The target is a four helix bundle protein from Bacteroidota, with the sequence: MRICNLQYLPLHDGTRTTGRLKKYAYRIVKLTDALPNSMVSKIIKGQIIRAGFSAAANYRSACKGYTKKAFASKLAIAFEEIDESVFWLEVIVDIKLVSFTRVELLIREGEELTKILAQSLITANKAAPLRKG

The starting design is a minibinder of 91 residues: QSEEEEEEEEFLDKLADVIMGSRNPKFSGLVLVILLKFLAKKGLGDDGVDYSKIDLEDFLSRPRFKEPLTSEEEKKLQDLYSEAEALVQRQ

Backbone model:
Amino acid sequence: MRICNLQYLPLHDGTRTTGRLKKYAYRIVKLTDALPNSMVSKIIKGQIIRAGFSAAANYRSACKGYTKKAFASKLAIAFEEIDESVFWLEVIVDIKLVSFTRVELLIREGEELTKILAQSLITANKAAPLRKG
Amino acid sequence: QSEEEEEEEEFLDKLADVIMGSRNPKFSGLVLVILLKFLAKKGLGDDGVDYSKIDLEDFLSRPRFKEPLTSEEEKKLQDLYSEAEALVQRQ
Repeated sequence: MRICNLQYLPLHDGTRTTGRLKKYAYRIVKLTDALPNSMVSKIIKGQIIRAGFSAAANYRSACKGYTKKAFASKLAIAFEEIDESVFWLEVIVDIKLVSFTRVELLIREGEELTKILAQSLITANKAAPLRKG
Repeated sequence: QSEEEEEEEEFLDKLADVIMGSRNPKFSGLVLVILLKFLAKKGLGDDGVDYSKIDLEDFLSRPRFKEPLTSEEEKKLQDLYSEAEALVQRQ
């Protein structure tokens, strides 16, 4: 995958993933509307909404960057944020704040997006060798 | 007793504020673990969930918790943990 310069930034792949991340963040908001009115739910809601939208925003920013270094830097942040959002979804399931079937598809999408961003980050680092460290 | 309930409510509010005020998800997650342990030991869940059944060590083993905290975050976490233990030990 070549994402790091203007002629190799895949419009469909980058645009598609950007849209998926945004939709994922909106689905998180919808899920949090189903959480019980409790202190634990309020805390998790704040954390997961922030992580979801931060993942989407940082990925979009990565795709607008035109250097390999800028792309990889923003992509790494997006990867950490999407992984965090999945962590909070797992907490929601484990403490049974909503039914598993309600969360299962959202967890699967978060995991898929995590894998996509992880692979993109690996590819970006190989195609645009950064200084070590 | 109403004094004990007031202290517990104040502590729960403090934990919520600390979690919501942090931009470090690892720190927020660790403070949440303190909150969940406190709720489990005091029997205070307001959502019908039995938090004593959650395997928090499994959650803490995830790679996102391996990176070190700042010295300020470590001190805050230790202070919160000590406060939770003190409140649990009162009854």

The site is a hydrophobic patch shared between two target helices, one bearing Met39, Val40 and Ile43, the other Phe87, Trp88, Val91 and Ile95. Target residues Asp83, Glu84, Glu90 and Asp94 form an acidic border. The binder lays its first helix against Met39 and Ile43, its second against Val40 and Trp88, and its third against Val91, while the loop that follows reaches Phe87 and the acidic border.

All structures and effects described here are computed, not measured, with each effect reflecting how a predicted interface is rated. Every variant is made from and compared with the baseline, the best design up to that point.

## Variant 1: positions 13 and 19

The variant p.Asp13Pro + p.Ile19His ranks far worse than the starting design. In the binder's first helix, Asp13 only grazes target Met39, whereas Ile19 rests on target Ile43 and makes a backbone hydrogen bond to Gln47. No reliable complex is predicted for the variant. Proline may disrupt the helix, and histidine may be too polar for its neighbour, but the two effects cannot be separated.

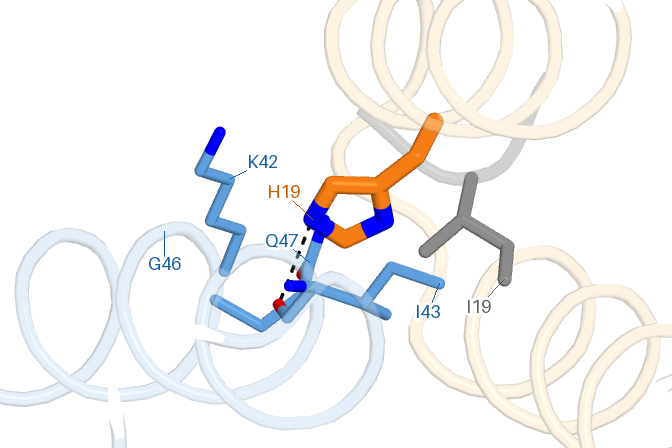
The substitution p.Ile19His, with the old side chain in gray, the new one in orange, and target Lys42, Ile43, Gly46 and Gln47 in blue. These views use one predicted model apiece and draw its polar contacts as dashes; the text follows the consensus of the predictions, so the two can differ.

## Variant 2: positions 49 and 65

For p.Val49Pro + p.Phe65Leu the predicted effect is positive, and this variant becomes the baseline. Binder Val49 lies against target Ile95, while its replacement meets Leu97. At binder position 65, leucine keeps the contact that phenylalanine makes with target Phe87. Proline may steady its loop, or leucine may fit the target's ring more easily; neither is tested alone.

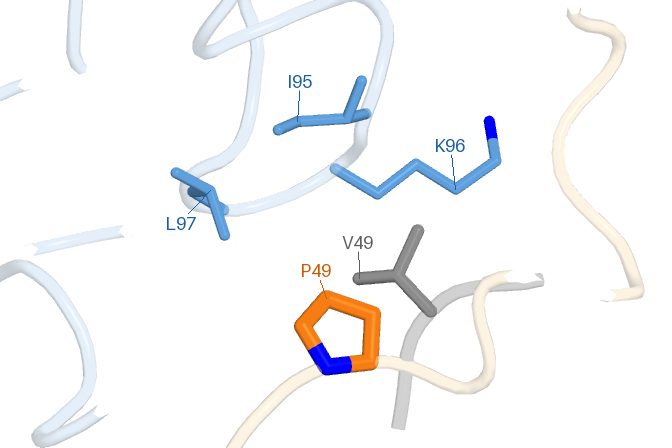
The substitution p.Val49Pro beside target Ile95, Lys96 and Leu97.

## Variant 3: position 59

With p.Phe59Tyr, the design ranks far worse. Binder Phe59 sits against target Val91 and Asp94; tyrosine keeps Val91 but exchanges Asp94 for Phe87. Since the only addition is a hydroxyl group, the likely difficulty is accommodating a longer, more polar side chain on this largely hydrophobic surface.

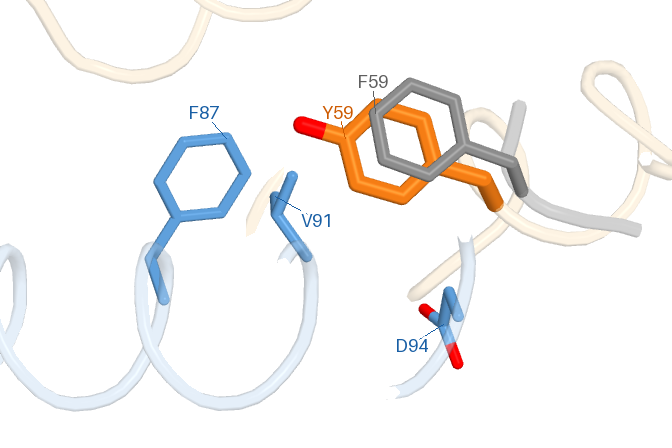
The substitution p.Phe59Tyr with target Phe87, Val91 and Asp94.

## Variant 4: positions 16 and 35

The predicted effect of p.Ala16Leu + p.Leu35Met is strongly negative. Binder Ala16 sets its methyl group against target Ile43, and binder Leu35 lightly brushes Met39, Val40 and Ile43. The variant cannot be placed on the target with confidence. Crowding by the larger leucine at position 16 is plausible, although methionine may share responsibility.

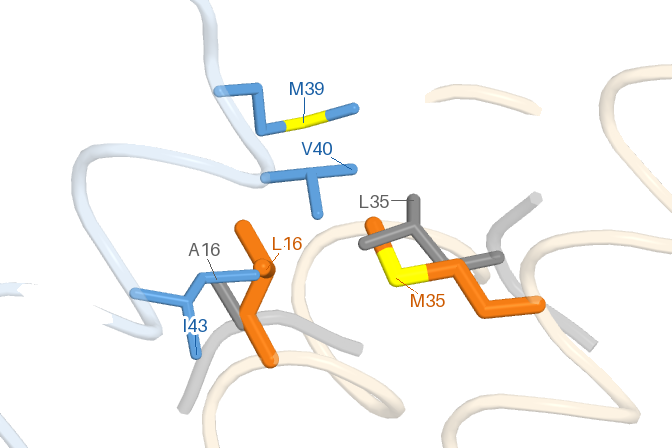
The substitutions p.Ala16Leu + p.Leu35Met near target Met39, Val40 and Ile43.

## Variant 5: positions 35 and 39

The pair p.Leu35Trp + p.Leu39Lys ranks far worse than the baseline. Both leucines belong to the binder's second helix and make only glancing contact around target Val40. The variant yields no dependable arrangement of the two chains. A bulky indole and a new charge may be hard to fit beside this nonpolar patch, or may disturb the binder's own packing.

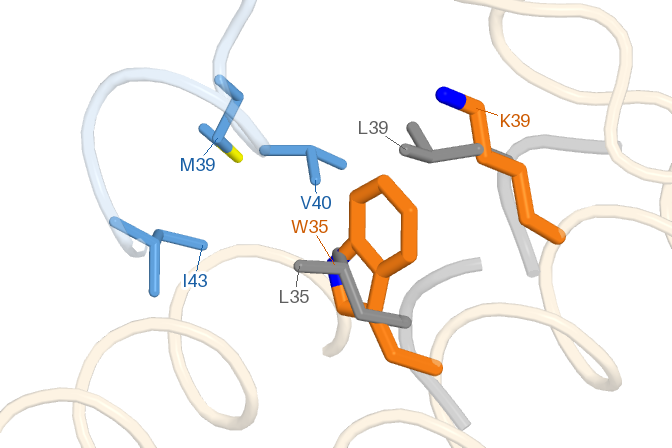
Target Met39, Val40 and Ile43 with the binder's p.Leu35Trp + p.Leu39Lys.

## Variant 6: position 59

The substitution p.Phe59Ile ranks better and is carried forward. The side chain's partners shift from target Val91 and Asp94 to Asp94 and Ile95. Elsewhere, binder Arg23 loses a salt bridge to target Glu81, and binder Pro25 loses contact with Phe87. Together with the tyrosine result, this suggests that a compact, branched aliphatic group suits the spot better than an aromatic ring.

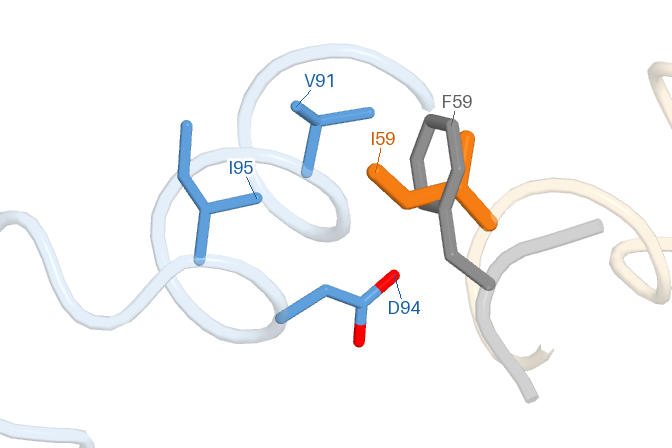
The substitution p.Phe59Ile with target Val91, Asp94 and Ile95.

## Variant 7: positions 47 and 62

Combining p.Asp47Tyr + p.Arg62His has a negative predicted effect. Binder residue 47 stays at the fringe of the target loop around Pro36 and Asn37. Binder Arg62 forms salt bridges with target Glu90 and Asp94, whereas histidine hydrogen-bonds to Glu90 and leans on Phe87. Binder Pro25 also regains Phe87, and binder Arg64 pairs with target Glu111. This mixture of gains and losses does not identify the cause.

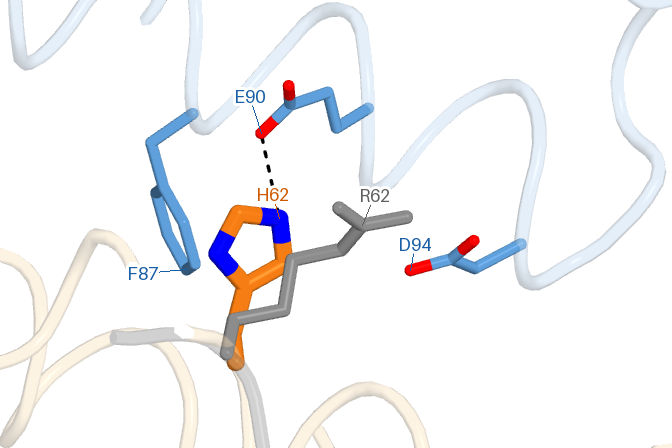
The substitution p.Arg62His beside target Phe87, Glu90 and Asp94.

## Variant 8: positions 29 and 66

The variant p.Gly29Ala + p.Lys66Arg ranks about level with the baseline and is not retained. Binder Gly29 scarcely reaches target Phe87 and Trp88, while alanine's methyl group settles against Phe87. Neither lysine nor arginine at binder position 66 engages the target consistently. The added contact brings no evident benefit in this pairing.

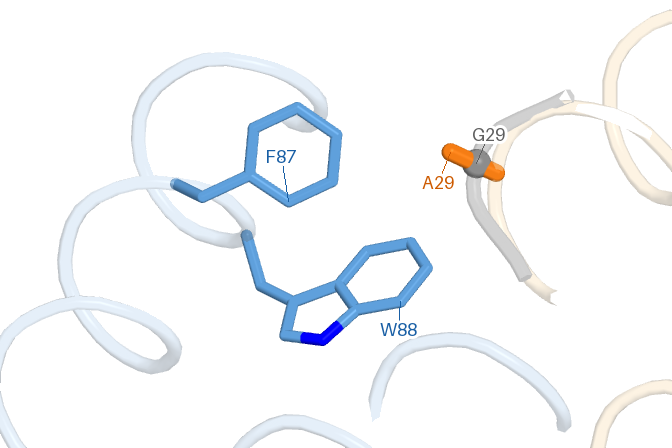
The substitution p.Gly29Ala near target Phe87 and Trp88.

## Variant 9: positions 12 and 16

For p.Leu12Phe + p.Ala16Gly, the predicted effect is large and negative. Binder residue 12 keeps its contact with target Met39, but glycine at position 16 all but loses Ile43. A restored salt bridge between binder Arg23 and target Glu81 does not compensate. Glycine plausibly leaves a gap and loosens the helix, though the larger ring at position 12 may also contribute.

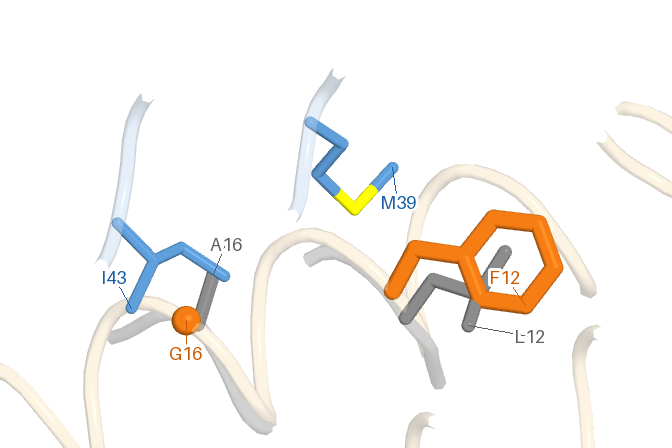
Target Met39 and Ile43 with the binder's p.Leu12Phe + p.Ala16Gly.

## Variant 10: position 46

The substitution p.Asp46Glu is essentially neutral, so the baseline stands. Binder Asp46 lies against target Ser38. The longer glutamate also reaches Met39 and hydrogen-bonds to its backbone, while binder Tyr51 gains contact with target Ile95. The cost of ordering and desolvating a flexible, charged side chain may cancel these gains.

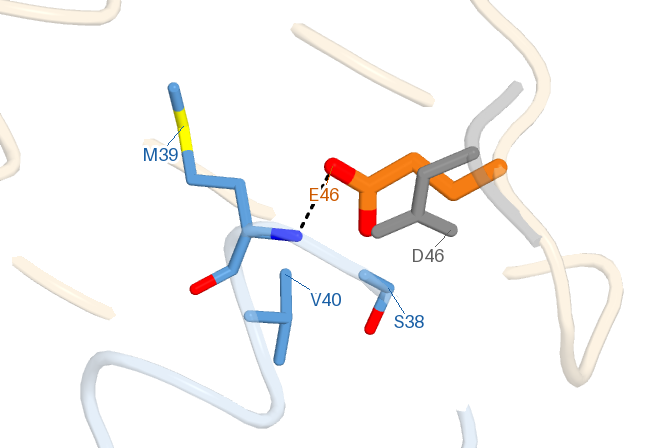
The substitution p.Asp46Glu beside target Ser38, Met39 and Val40.

## Variant 11: positions 32 and 58

With p.Leu32Val + p.Asp58Ser, the design ranks far worse. Binder Leu32 reaches target Ile44 in the baseline, whereas the shorter valine meets Trp88, and binder Leu35 now rests on Val40. Serine at binder position 58 removes a negative charge near target Asp94, which should ease repulsion. Poorer hydrophobic packing at position 32 is therefore the likelier explanation, but remains an inference.

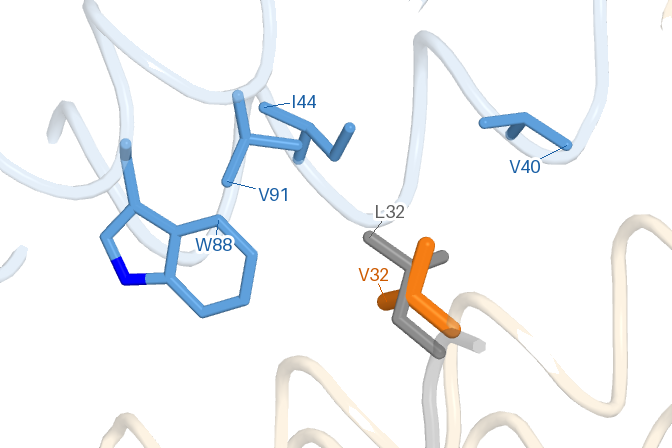
The substitution p.Leu32Val with target Val40, Ile44, Trp88 and Val91.

## Variant 12: positions 22 and 64

The pair p.Ser22Glu + p.Arg64Asp has a strongly negative predicted effect. Binder residue 22 only skims target Gln47 in either form. Binder Arg64, however, lies along target Asp83, Val86 and Phe87, forms salt bridges with Asp83 and Glu90, and hydrogen-bonds to the Asp83 backbone. Aspartate sustains none of this, and binder Leu32 also loses target Ile44. Reversing a charge that faces the acidic border probably accounts for much of the decline.

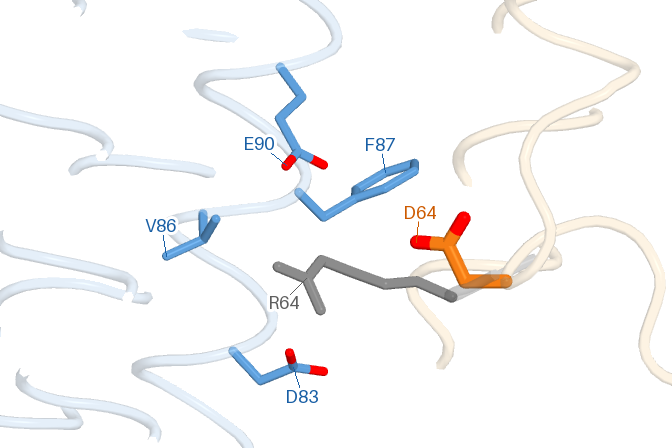
The substitution p.Arg64Asp near target Asp83, Val86, Phe87 and Glu90.

## Variant 13: positions 29 and 62

The variant p.Gly29Ala + p.Arg62Ser ranks better and becomes the baseline. Binder Ala29 again meets target Phe87, as does Ser62, which gives up arginine's salt bridges to Glu90 and Asp94. Binder Pro49 and Ile54 gain target Lys96, Tyr51 gains target Ile95, and binder Asp58 no longer sits close to the like charge of Asp94.

Because Ala29 brings no advantage in variant 8, serine or the combination is probably responsible. A small residue at position 62 may let the neighbouring segments settle more closely on the target.

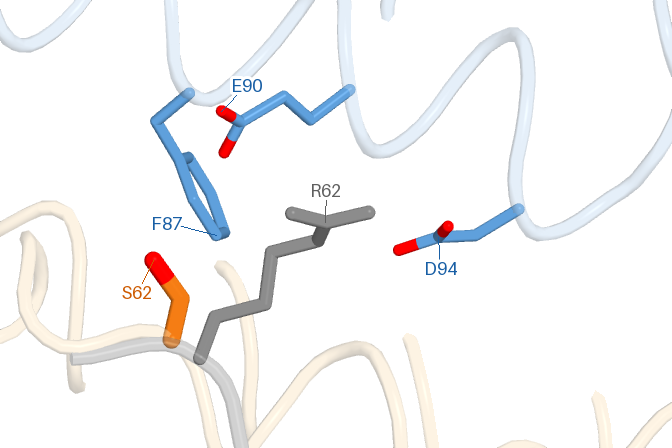
The substitution p.Arg62Ser with target Phe87, Glu90 and Asp94.

## Variant 14: positions 49 and 64

The predicted effect of p.Pro49Glu + p.Arg64Lys is negative. At binder position 49, glutamate trades packing against target Lys96 and Leu97 for a hydrogen bond to Ser38. At position 64, lysine keeps the salt bridge to target Asp83 but loses those to Glu90 and Glu111, perhaps because its amine cannot span carboxylates as a guanidinium group can. Binder Leu36 and Tyr51 also lose target Ile95, and binder Ile54 loses Lys96. Either substitution could be costly.

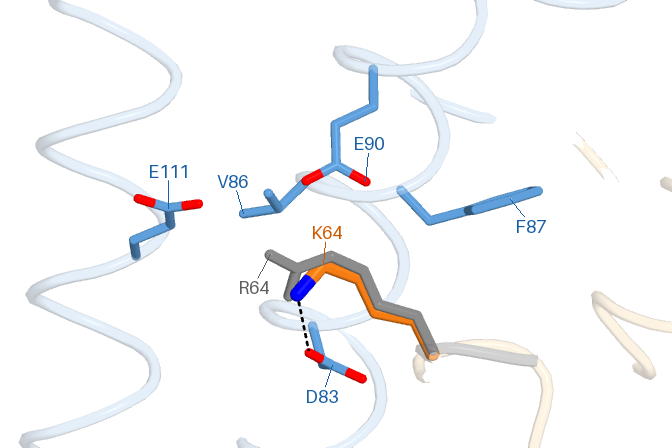
The substitution p.Arg64Lys among target Asp83, Val86, Phe87, Glu90 and Glu111.

## Variant 15: positions 39 and 47

Introducing p.Leu39Ile + p.Asp47His leaves the ranking about unchanged, and neither is kept. Binder residue 39 remains in marginal contact with target Val40. Histidine at position 47 rests on target Asn37, which aspartate only brushes. Both positions appear peripheral enough to tolerate these replacements.

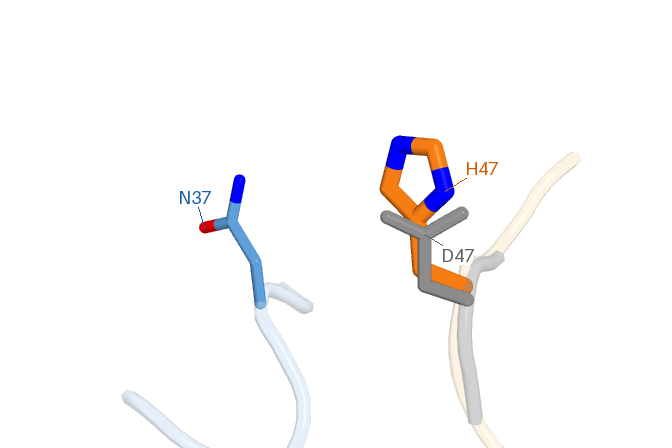
The substitution p.Asp47His beside target Asn37.

## Variant 16: position 23

For p.Arg23Tyr, the predicted effect is negligible and the baseline is unchanged. Binder Arg23 lies against target Arg50 despite their shared positive charge. Tyrosine preserves the contact without the charge, so the apparent repulsion seems to cost little, perhaps because water screens it.

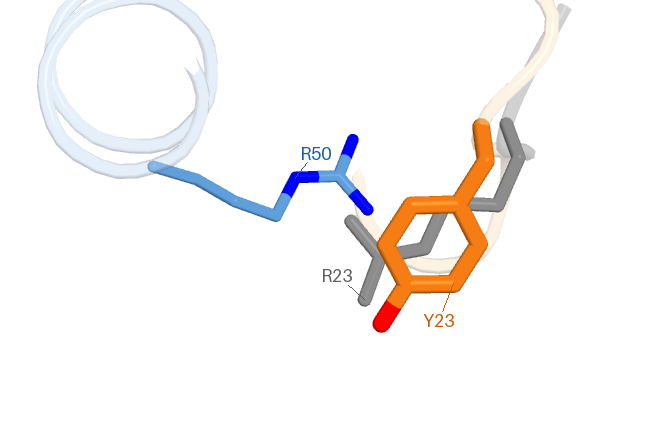
The substitution p.Arg23Tyr next to target Arg50.

## Variant 17: position 58

The variant p.Asp58Arg ranks about the same as the baseline and is not adopted. Binder Asp58 hardly touches target Asp94, whereas arginine lies against it and forms a salt bridge. Such a pair may do little more than repay the cost of taking both charges partly out of water.

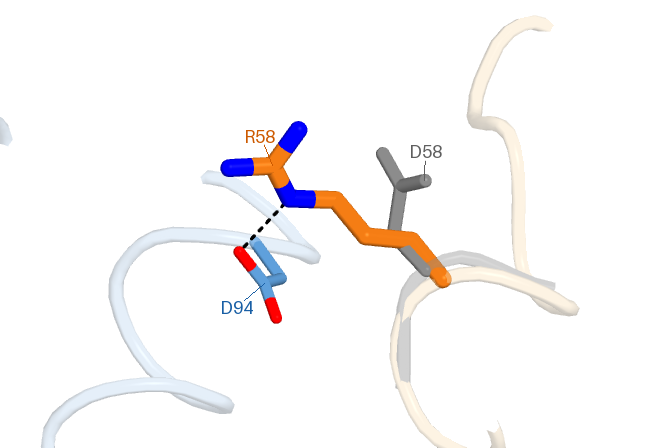
The substitution p.Asp58Arg beside target Asp94.

## Variant 18: positions 29 and 35

With p.Ala29Arg + p.Leu35Tyr, the design ranks far worse. Both binder side chains gain contact: Arg29 adds target Trp88 to Phe87, and Tyr35 presses on target Val40 and Ile43, which leucine only grazes. However, binder Leu12 loses target Met39, binder Ile54 loses Lys96, and binder Asp58 and Glu67 approach the like charges of target Asp94 and Glu80. The added bulk seems to shift the binder on the site, with neither substitution isolated as the cause.

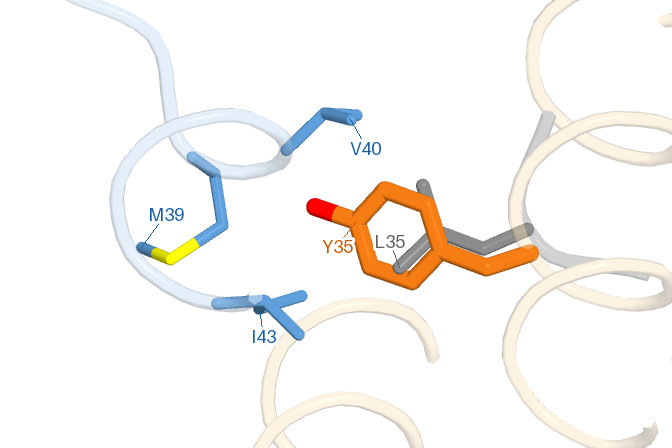
The substitution p.Leu35Tyr with target Met39, Val40 and Ile43.

## The resulting design

The best design overall carries p.Gly29Ala + p.Val49Pro + p.Phe59Ile + p.Arg62Ser + p.Phe65Leu. It ranks far better than the starting design, and its interface is predicted with confidence.

Its sequence is: QSEEEEEEEEFLDKLADVIMGSRNPKFSALVLVILLKFLAKKGLGDDGPDYSKIDLEDILSSPRLKEPLTSEEEKKLQDLYSEAEALVQRQ

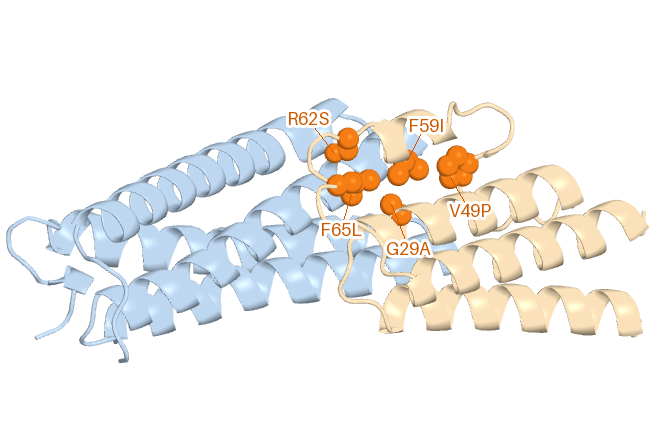
The whole final complex, with the target in pale blue, the binder in pale orange, and side chains that differ from the start as orange spheres.

## What the target asks of a binder

The predictions favor closely fitted nonpolar side chains of modest size over the hydrophobic patch. Binder Leu12, Ala16 and Ile19 cover target Met39 and Ile43. Binder Leu36, Pro49, Tyr51 and Ile54 together cover target Val40 and the stretch from Ile95 to Leu97. Position 59 gives the clearest evidence, with isoleucine ranking above phenylalanine and tyrosine far below; in the final complex, Ile59 touches target Phe87, Val91 and Ile95.

Around target Phe87, the favored binder combination is small residues at 29 and 62 with leucine at 65. The main polar anchor appears to be binder Arg64, which pairs with target Asp83, Glu90 and Glu111. By contrast, adding a hydrogen bond at binder position 46, adding a salt bridge at 58 or removing a like charge at 23 makes little predicted difference.

The predictions disfavor variants that put proline or glycine in the first helix, bulky groups at 16, 29 or 35, a shorter side chain in place of Leu32, or aspartate or lysine in place of Arg64. These cautions all come from paired substitutions, so each is provisional. Overall, the computed rankings favor preserving the arginine at the acidic border and matching side-chain size to the hydrophobic surface.